# Designing a nanobody against a RelE/ParE family toxin

The target is a type II toxin-antitoxin system RelE/ParE family toxin, or possibly one domain of it: MNFRLYMDPTIHAVYATLPDKARDRVARFLLDSLTDPRAASAPYGDVDDGVMRLWASGDLAVVLLVGDATKTVTVLGITYAGLD

The starting binder is a nanobody (VHH): EVQLVESGGGLVQPGGSLRLSCAASGRTFSIIAMAWYRQAPGKGRELVAGIVLGTLTDYADSVKGRFTISRDNAKNTLYLQMNSLRPEDTAVYYCAASDNISSLSDLFNPESFDYWGQGTLVTVSS

In silico complex, binder last:
């Protein structure tokens, strides 16, 4: 059973404002990550707590919270540099 | 809960066009995927087109190149533009939505969808 993706209205608004190509890249990553979100991402920060994850690709970064007990992936942040 | 209401069905001649709309209301911020399904008389429900996260789409082979799915997240509305309609497109068209979908191929499984509209009838006949 895959993880379920959650995205609150604030993050949804950021996601919806991304340029089309950037939004497609984020969408592809998020959907593909749900089978094994830790394998699809890296630890957030210097200390690997197994819960906070980071995906970075060129000008995009996505911060995830992985909940094993709830089988959920929550998007905590999306950052887009707009260049490169 | 999520409520889905379809509109835009009707009678159209072969070769014609229709645009279906599906208005979503309620707890729509958790919706990951939306789709159009159809059911012709004597057949099961089948995927027509689906959209994941408002951008990633897939289509049944029988409608590729003729139908286009799109979603306006600001209006919480799903659209299906149907061009070059054929008599075999005659069916009841249903809007479906899911907050629990893990892959694009899940669009093809009606059990992936938790919310369904009442349907809108499309008849293609001369």
């Amino acid at each position: 059973m895959n993880f379920r993706l959650y995205m609150d209205p604030t993050i949804h608004a950021v996601y919806a404002t991304l340029p089309d190509k950037a939004r497609d890249r984020v969408a592809r990553f998020l959907l593909d990550s749900l089978t094994d979100p830790r394998a699809a991402s890296a630890p957030y920060g210097d200390v690997d707590d197994g819960v906070m994850r980071l995906w970075a690709s060129g000008d995009l970064a996505v911060v995830l919270l992985v909940g094993d007990a709830t089988k959920t992936v929550t998007v905590l942040g999306i950052t887009y540099a707009g260049l490169d | 809960e999520v409520q889905l209401v379809e509109s835009g069905g009707g009678l159209v001649q072969p070769g014609g066009s229709l645009r279906l709309s599906c208005a979503a209301s309620g707890r729509t911020f958790s919706i990951i995927a939306m789709a159009w399904y159809r059911q012709a008389p004597g057949k099961g429900r089948e995927l027509v087109a689906g959209i994941v996260l408002g951008t990633l789409t897939d289509y049944a082979d029988s409608v590729k190149g003729r139908f286009t799915i799109s979603r306006d997240n600001a209006k919480n509305t799903l659209y299906l533009q149907m061009n070059s309609l054929r008599p075999e497109d005659t069916a009841v068209y249903y809007c479906a939505a899911s907050d629990n979908i893990s892959s694009l191929s899940d669009l093809f499984n009606p059990e992936s969808f938790d919310y369904w509209g009442q349907g809108t009838l499309v008849t293609v006949s001369s």

The site spans a target strand (Arg4 to Met7), the loop before it, and helical residues from Pro9 to Leu34. Initially, the binder's CDR1 loop meets target Leu5 and Pro9, CDR2 lies against the helical surface around Tyr15 and Ala27, and CDR3 reaches Asn2 and Arg4. Numbering is sequential along each chain, without an antibody scheme.

All structures and outcomes here are computed predictions, with no affinity measurements behind them. Each candidate is made from, and compared with, the best design so far, called the reference.

## CDR1, CDR3 and the target's N-terminal region

What does Ser102Trp do in CDR3? It is predicted to be neutral, so the starting design remains the reference. Serine hydrogen-bonds to target Asn2 and rests against it. Tryptophan gives up the bond but extends the packing to target Leu34 and Thr35, perhaps an even trade.

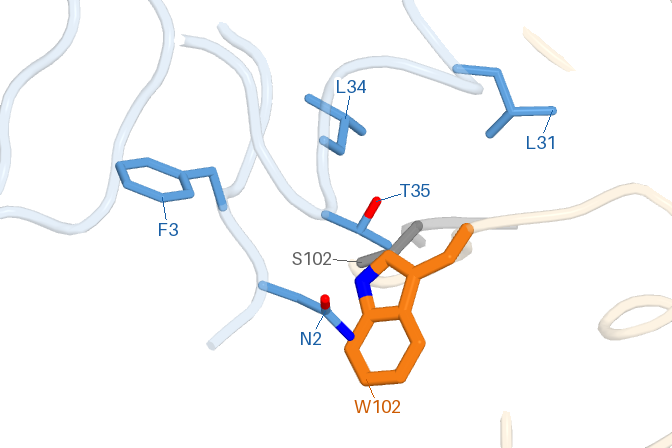
Ser102Trp near target Asn2, Leu34 and Thr35, with the old side chain gray, the new one orange and target residues blue. In every panel, a dashed line is a polar contact in that particular model; the text follows the consensus of the predictions, so the two can differ.

How does Ile31Leu in CDR1 fare? Predicted affinity increases greatly, and this candidate becomes the reference. Isoleucine has no steady partner, whereas leucine makes a backbone hydrogen bond to target His12. Binder Ile32 and Asn100 gain packing against target Tyr6, and Asn100 bonds to Arg4, while binder Leu53 leaves target Leu5 and Ser102 loses its original Asn2 contacts. Such scattered changes suggest that the whole binder settles differently.

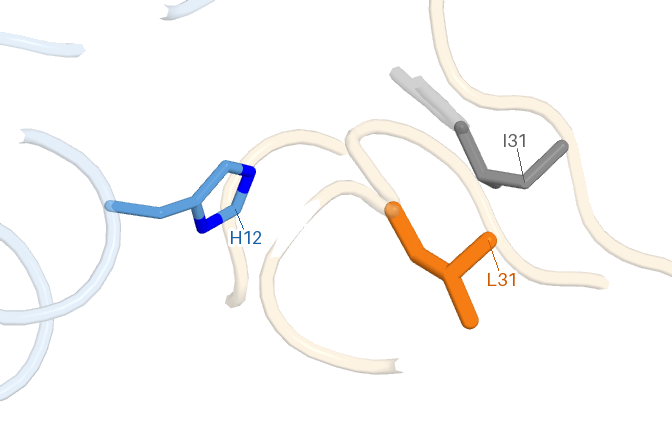
Ile31Leu beside target His12.

What follows from Leu31Thr + Ile32His? The calculation strongly disfavors the pair. In the reference, these CDR1 residues bond to target His12 and cover Leu5 and Tyr6. With two more polar side chains, the binder cannot be placed reliably, so no new contacts can be read.

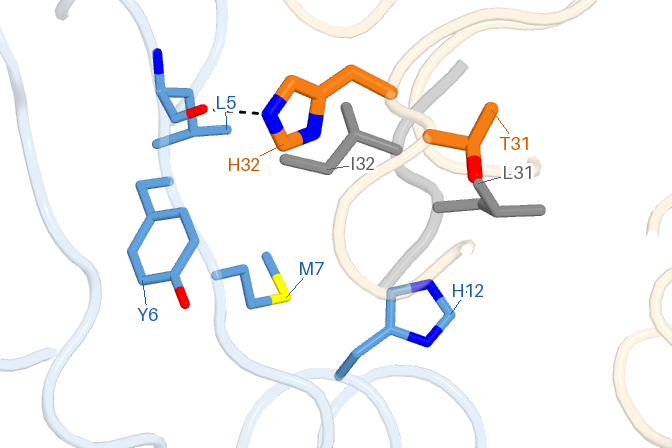
Leu31Thr + Ile32His with target Leu5, Tyr6, Met7 and His12.

What happens with Ile32Val + Ser102Gly? Predicted affinity is about unchanged, and the reference stays. Where isoleucine packs against target Leu5 and Tyr6, the shorter valine only grazes Leu5 and Met7. Glycine retains the backbone bond that Ser102 now makes to target Asn2, although binder positions 100 and 102 stop packing against Arg4.

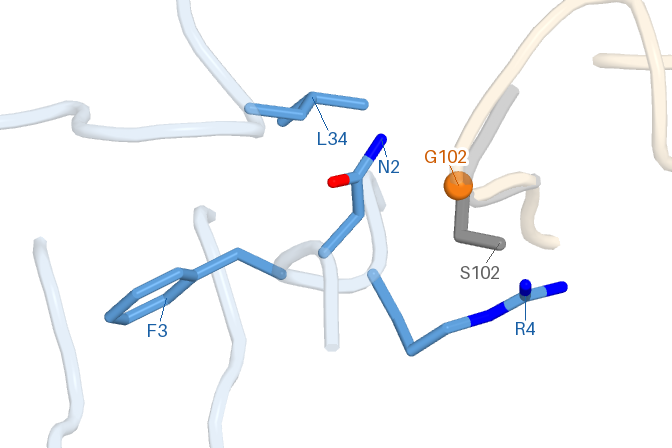
Ser102Gly with target Asn2, Phe3, Arg4 and Leu34.

And Ile32Phe + Ser102Ala, at the same positions? This candidate is predicted to be strongly deleterious. Phenylalanine keeps target Leu5 but loses Tyr6, and alanine merely rests against Asn2. Binder Phe29 loses its backbone bond to target His12, and Asn100 loses its Arg4 bond and Tyr6 packing. The bulky ring may displace its neighbors, but neither substitution is tested alone.

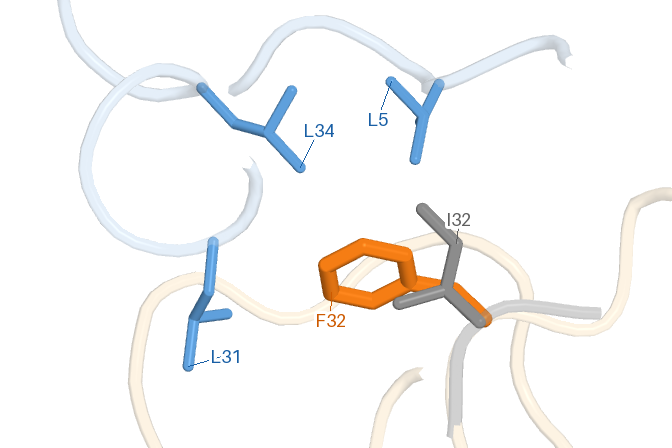
Ile32Phe near target Leu5, Leu31 and Leu34, with the old binder laid onto the new pose.

What is the effect of Asp99Asn + Asn100Ser in CDR3? The pair is predicted to be beneficial and is carried forward. Position 99 loses its negative charge and still only brushes target Leu5 and Tyr6. Ser100, smaller but still polar, preserves the hydrogen bond to target Arg4 and the packing against Arg4 and Tyr6. These unchanged contacts do not explain the gain.

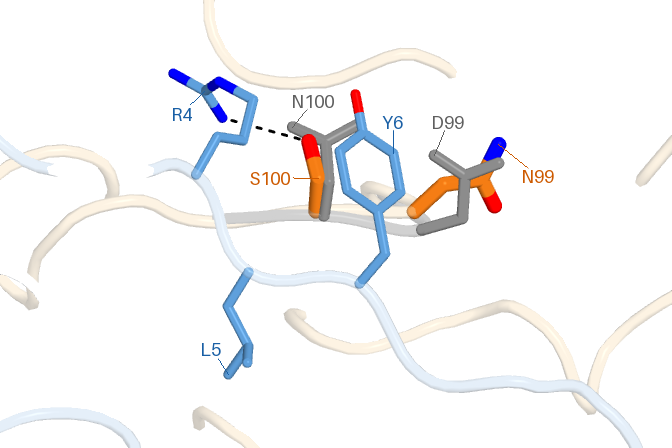
Asp99Asn + Asn100Ser beside target Arg4, Leu5 and Tyr6.

## Around the helix from Arg23 to Leu34

How does Thr55Val + Ile101Phe compare? Predicted affinity decreases. In CDR2, valine replaces threonine's light contacts with packing against target Arg23. In CDR3, phenylalanine keeps the main-chain bond to target Leu5, but its side chain leaves Leu5 for Leu31 and Leu34. Binder Val52 loses target Leu31, while Ser102 gains a bond to Arg4.

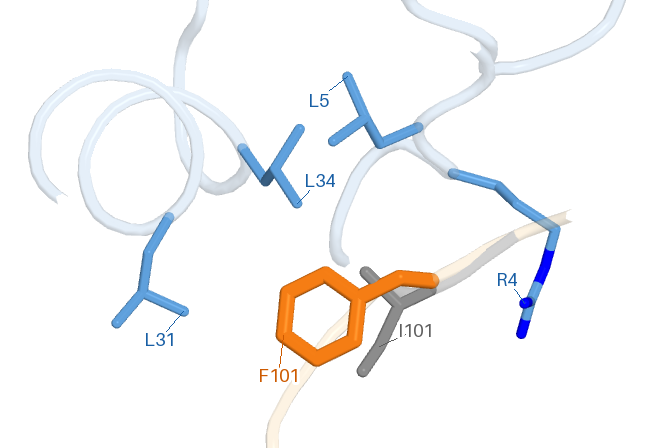
Ile101Phe among target Arg4, Leu5, Leu31 and Leu34.

What does Thr55Val do alone? It is neutral in the calculation and is not kept. Valine again leans on target Arg23, where threonine skims Tyr15, Arg23, Asp24 and Ala27, and binder Leu31 recovers a backbone bond to target His12 that has faded in the reference. This points to Ile101Phe as the previous candidate's liability, possibly because its ring fits poorly over target Leu5.

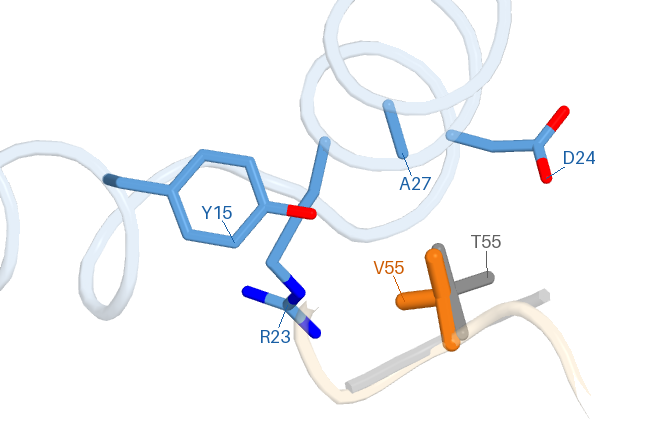
Thr55Val with target Tyr15, Arg23, Asp24 and Ala27.

Does Leu104Ile in CDR3 shift the prediction? Predicted affinity holds about level, and the reference stands. Both isomers make only glancing contact with target Leu31, so moving the branch point probably changes little at the interface.

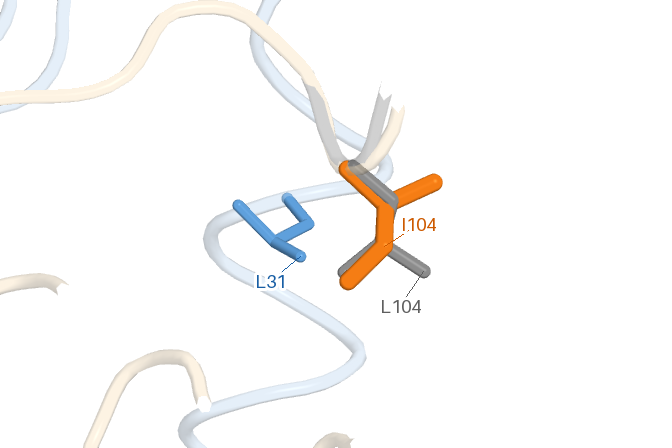
Leu104Ile near target Leu31.

## The His12 and Arg4 flanks

What comes of Phe29Met + Ser30Asp in CDR1? The pair is predicted to be neutral and is not adopted. Methionine keeps the backbone bond to target His12 and adds packing against His12 and Ala13. Position 30 trades a faint contact with His12 for equally faint ones with Met7 and Pro9. Binder Leu31 regains its His12 bond, yet these additions bring no clear advantage.

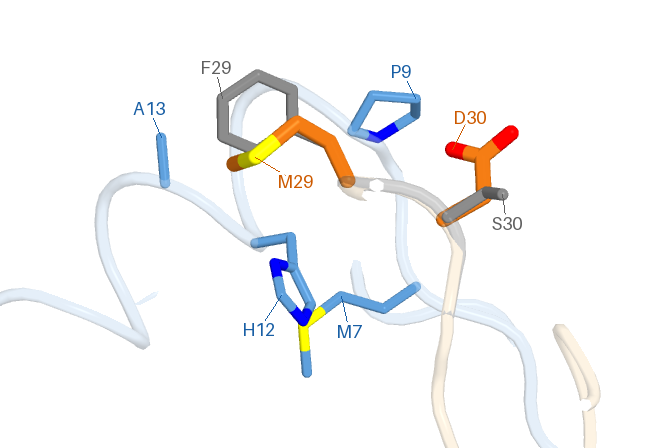
Phe29Met + Ser30Asp with target Met7, Pro9, His12 and Ala13.

How is Phe29Thr + Ser102Tyr judged? It is disfavored by the calculation. Threonine loses the backbone bond to target His12, although binder Leu31 gains one. Tyrosine spreads over target Asn2, Phe3 and Arg4 and hydrogen-bonds to Arg4, while binder Asp106 loses its salt bridge to that arginine. Either substitution could be responsible.

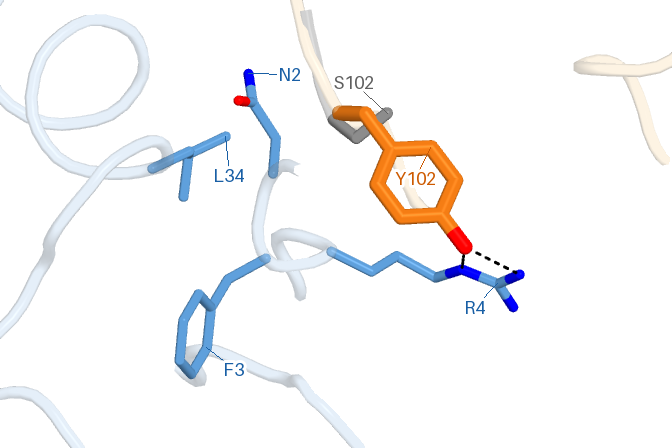
Ser102Tyr beside target Asn2, Phe3, Arg4 and Leu34.

What about Ser102Asn? Predicted affinity falls. Asparagine retains serine's backbone bond to target Asn2 and its packing against Arg4, and adds hydrogen bonds to the backbone of Asn2 and Phe3. The contacts offer no explanation for the decline.

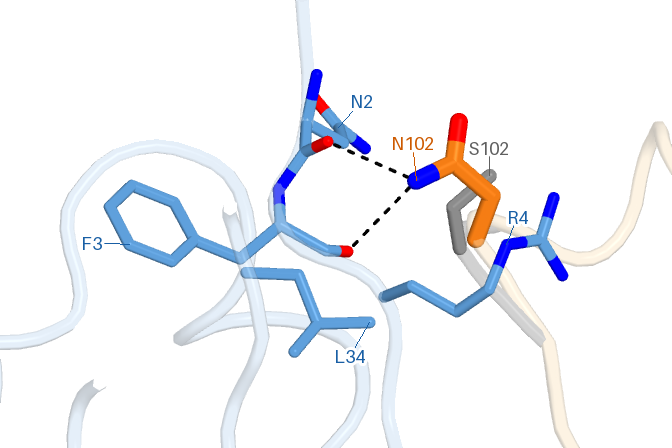
Ser102Asn with target Asn2, Phe3, Arg4 and Leu34.

Where does Ser102His lead? It is predicted to be deleterious, so serine stays. Histidine keeps serine's contacts and adds packing against target Asn2 and a hydrogen bond to Arg4. As with tyrosine, binder Asp106 loses its salt bridge. Competition for Arg4 might contribute, but it cannot be the whole story here, since asparagine is disfavored without that loss.

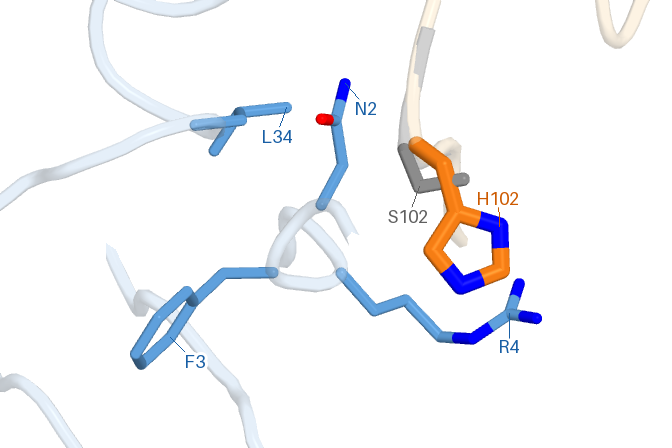
Ser102His near target Asn2, Phe3, Arg4 and Leu34.

## The nonpolar surface across strand and helices

How does CDR2 respond to Leu53Met + Leu56Tyr? The calculation disfavors this candidate. Methionine keeps target Tyr15 and Ala27 but exchanges Leu30 for Leu5 and Leu31. Tyrosine stays on target Ala27 and Leu31, and bonds to the backbone of Arg28 instead of packing against that residue. Binder Thr55 gains contacts with target Tyr15, Asp24 and Ala27. Despite these additions, the two leucines may match the helical surface more closely.

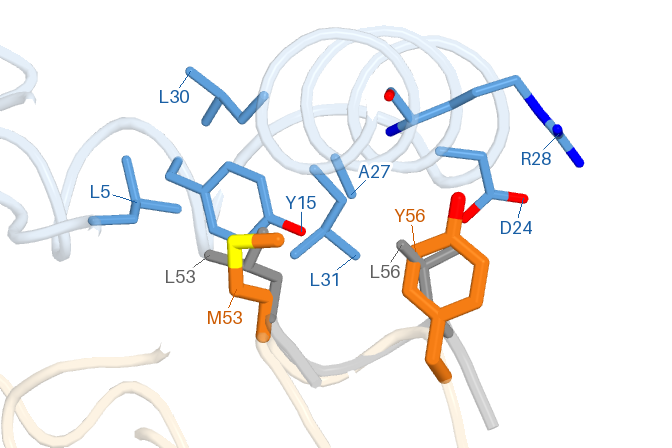
Leu53Met + Leu56Tyr among target Leu5, Tyr15, Ala27, Arg28, Leu30 and Leu31.

What results from Ile32Glu + Asp106Tyr? Predicted affinity decreases sharply. Glutamate abandons target Leu5 and Tyr6 for a hydrogen bond to His12. Tyrosine cannot replace aspartate's salt bridge to target Arg4 and finds no lasting partner, and binder Leu53 loses target Leu30. Adding charge at a nonpolar contact and removing it from an ion pair are both plausible costs.

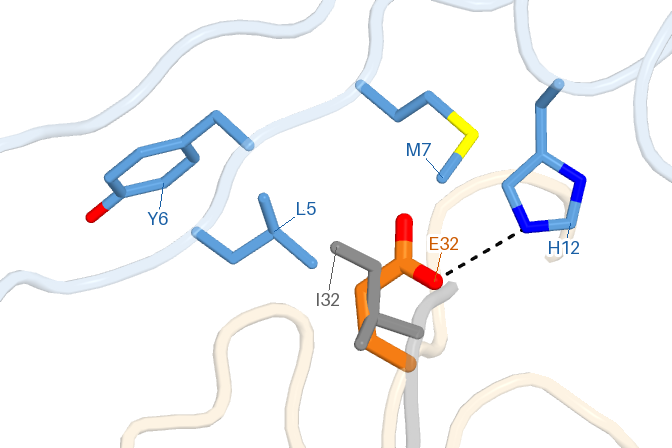
Ile32Glu with target Leu5, Tyr6, Met7 and His12.

How does Phe29Asp + Ile101Pro turn out? It is strongly disfavored by the calculation. Aspartate keeps the backbone bond to target His12 and packs against Pro9. Proline retains a main-chain bond to target Leu5 but loses isoleucine's packing there, and binder Asp106 loses its salt bridge. Proline's constrained ring may distort CDR3, though the new charge in CDR1 could also matter.

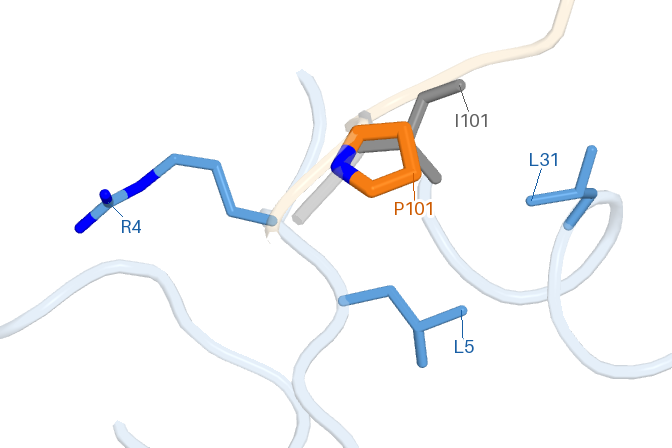
Ile101Pro beside target Arg4, Leu5 and Leu31.

What does Phe29Leu + Leu31Ile do in CDR1? Predicted affinity increases, making this the new reference. Leu29 keeps the backbone bond to target His12 and adds packing against Pro9 and Ala13, small nonpolar residues that plausibly suit an aliphatic partner. Position 31 only grazes His12 before and after, and binder Val52 loses target Leu31. The pair restores the starting isoleucine, so the earlier advantage of leucine at 31 may depend on the surrounding sequence.

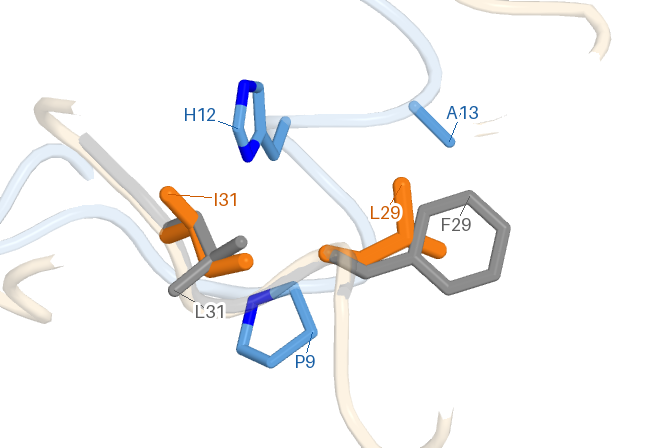
Phe29Leu + Leu31Ile with target Pro9, His12 and Ala13.

What is predicted for Leu53Phe + Ser102Ile? The calculation finds it strongly deleterious and yields no trustworthy complex. In the reference, Leu53 nestles against target Tyr15, Ala27 and Leu30, and Ser102 meets Asn2 and Arg4. A rigid ring might crowd the first site, but the two effects cannot be separated.

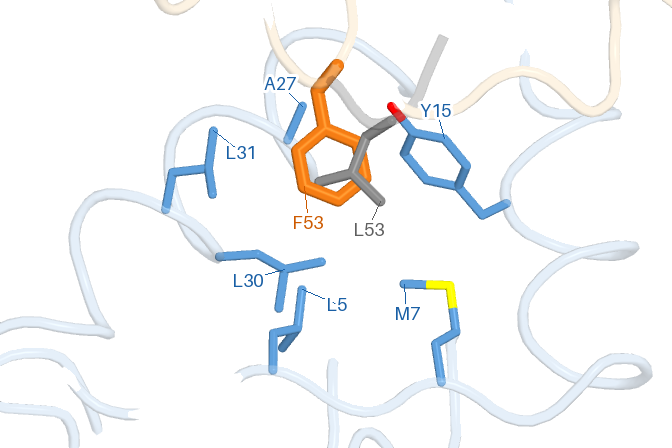
Leu53Phe near target Tyr15, Ala27, Leu30 and Leu31.

How does Leu53Val + Ile101Glu fare? Predicted affinity drops steeply, and the reference is retained. The binder's placement is too uncertain to assign contacts. Valine may be too short to fill leucine's place by target Tyr15 and Leu30, and glutamate puts a charge where isoleucine covers target Leu5. Either or both could matter.

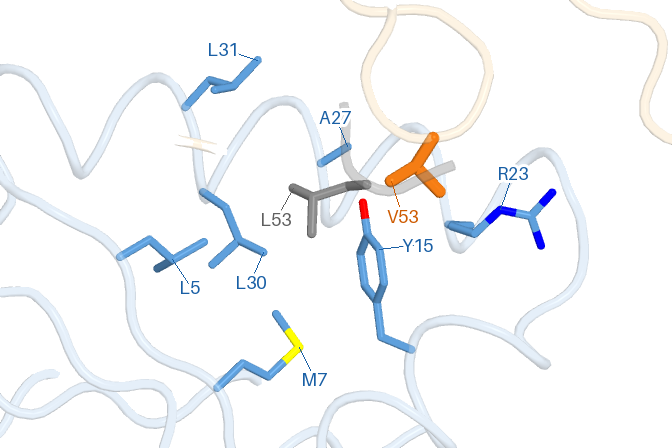
Leu53Val near target Leu5, Tyr15, Ala27 and Leu30.

## The interface as a whole

The best design overall is the Phe29Leu + Leu31Ile candidate: EVQLVESGGGLVQPGGSLRLSCAASGRTLSIIAMAWYRQAPGKGRELVAGIVLGTLTDYADSVKGRFTISRDNAKNTLYLQMNSLRPEDTAVYYCAASNSISSLSDLFNPESFDYWGQGTLVTVSS

Its net difference from the start is Phe29Leu + Asp99Asn + Asn100Ser. The calculation strongly favors it over the starting design and models its interface with confidence.

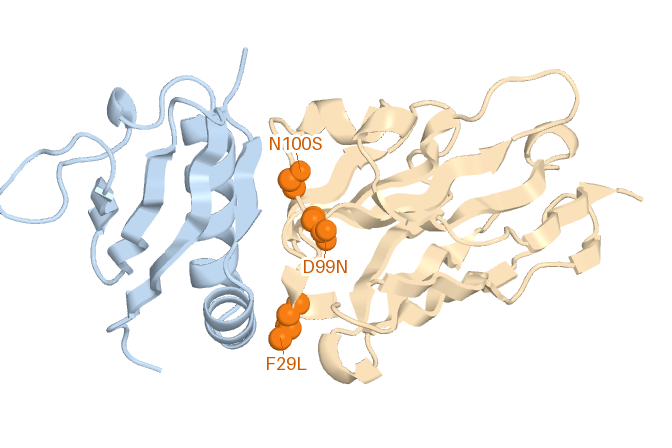
The final complex, with the target pale blue, the binder pale orange and side chains that differ from the start as orange spheres.

The predictions favor medium-sized aliphatic side chains over this target's nonpolar surfaces. On the helices, binder Leu29 covers target Pro9 and Ala13, Leu53 meets Tyr15, Ala27 and Leu30, and Leu56 lies on Ala27, Arg28 and Leu31. Backbone hydrogen bonds link binder positions 29 and 53 to target His12 and Tyr15. Binder Thr55 bonds to target Asp24, although valine is tolerated at 55, as is isoleucine at 104.

Along the strand, the predictions favor binder Ile101, which both packs against target Leu5 and pairs with its backbone, and isoleucine or valine at binder position 32. Around target Arg4 they favor small polar residues and a negative charge: binder Ser100, Ser102 and Asp106.

The calculation argues against asparagine or histidine at 102, even though both add hydrogen bonds. With less certainty, because the evidence comes from paired substitutions, it also argues against replacing Leu53, removing the charge at 106, placing aromatic or charged residues at 32 or 101, and putting proline at 101.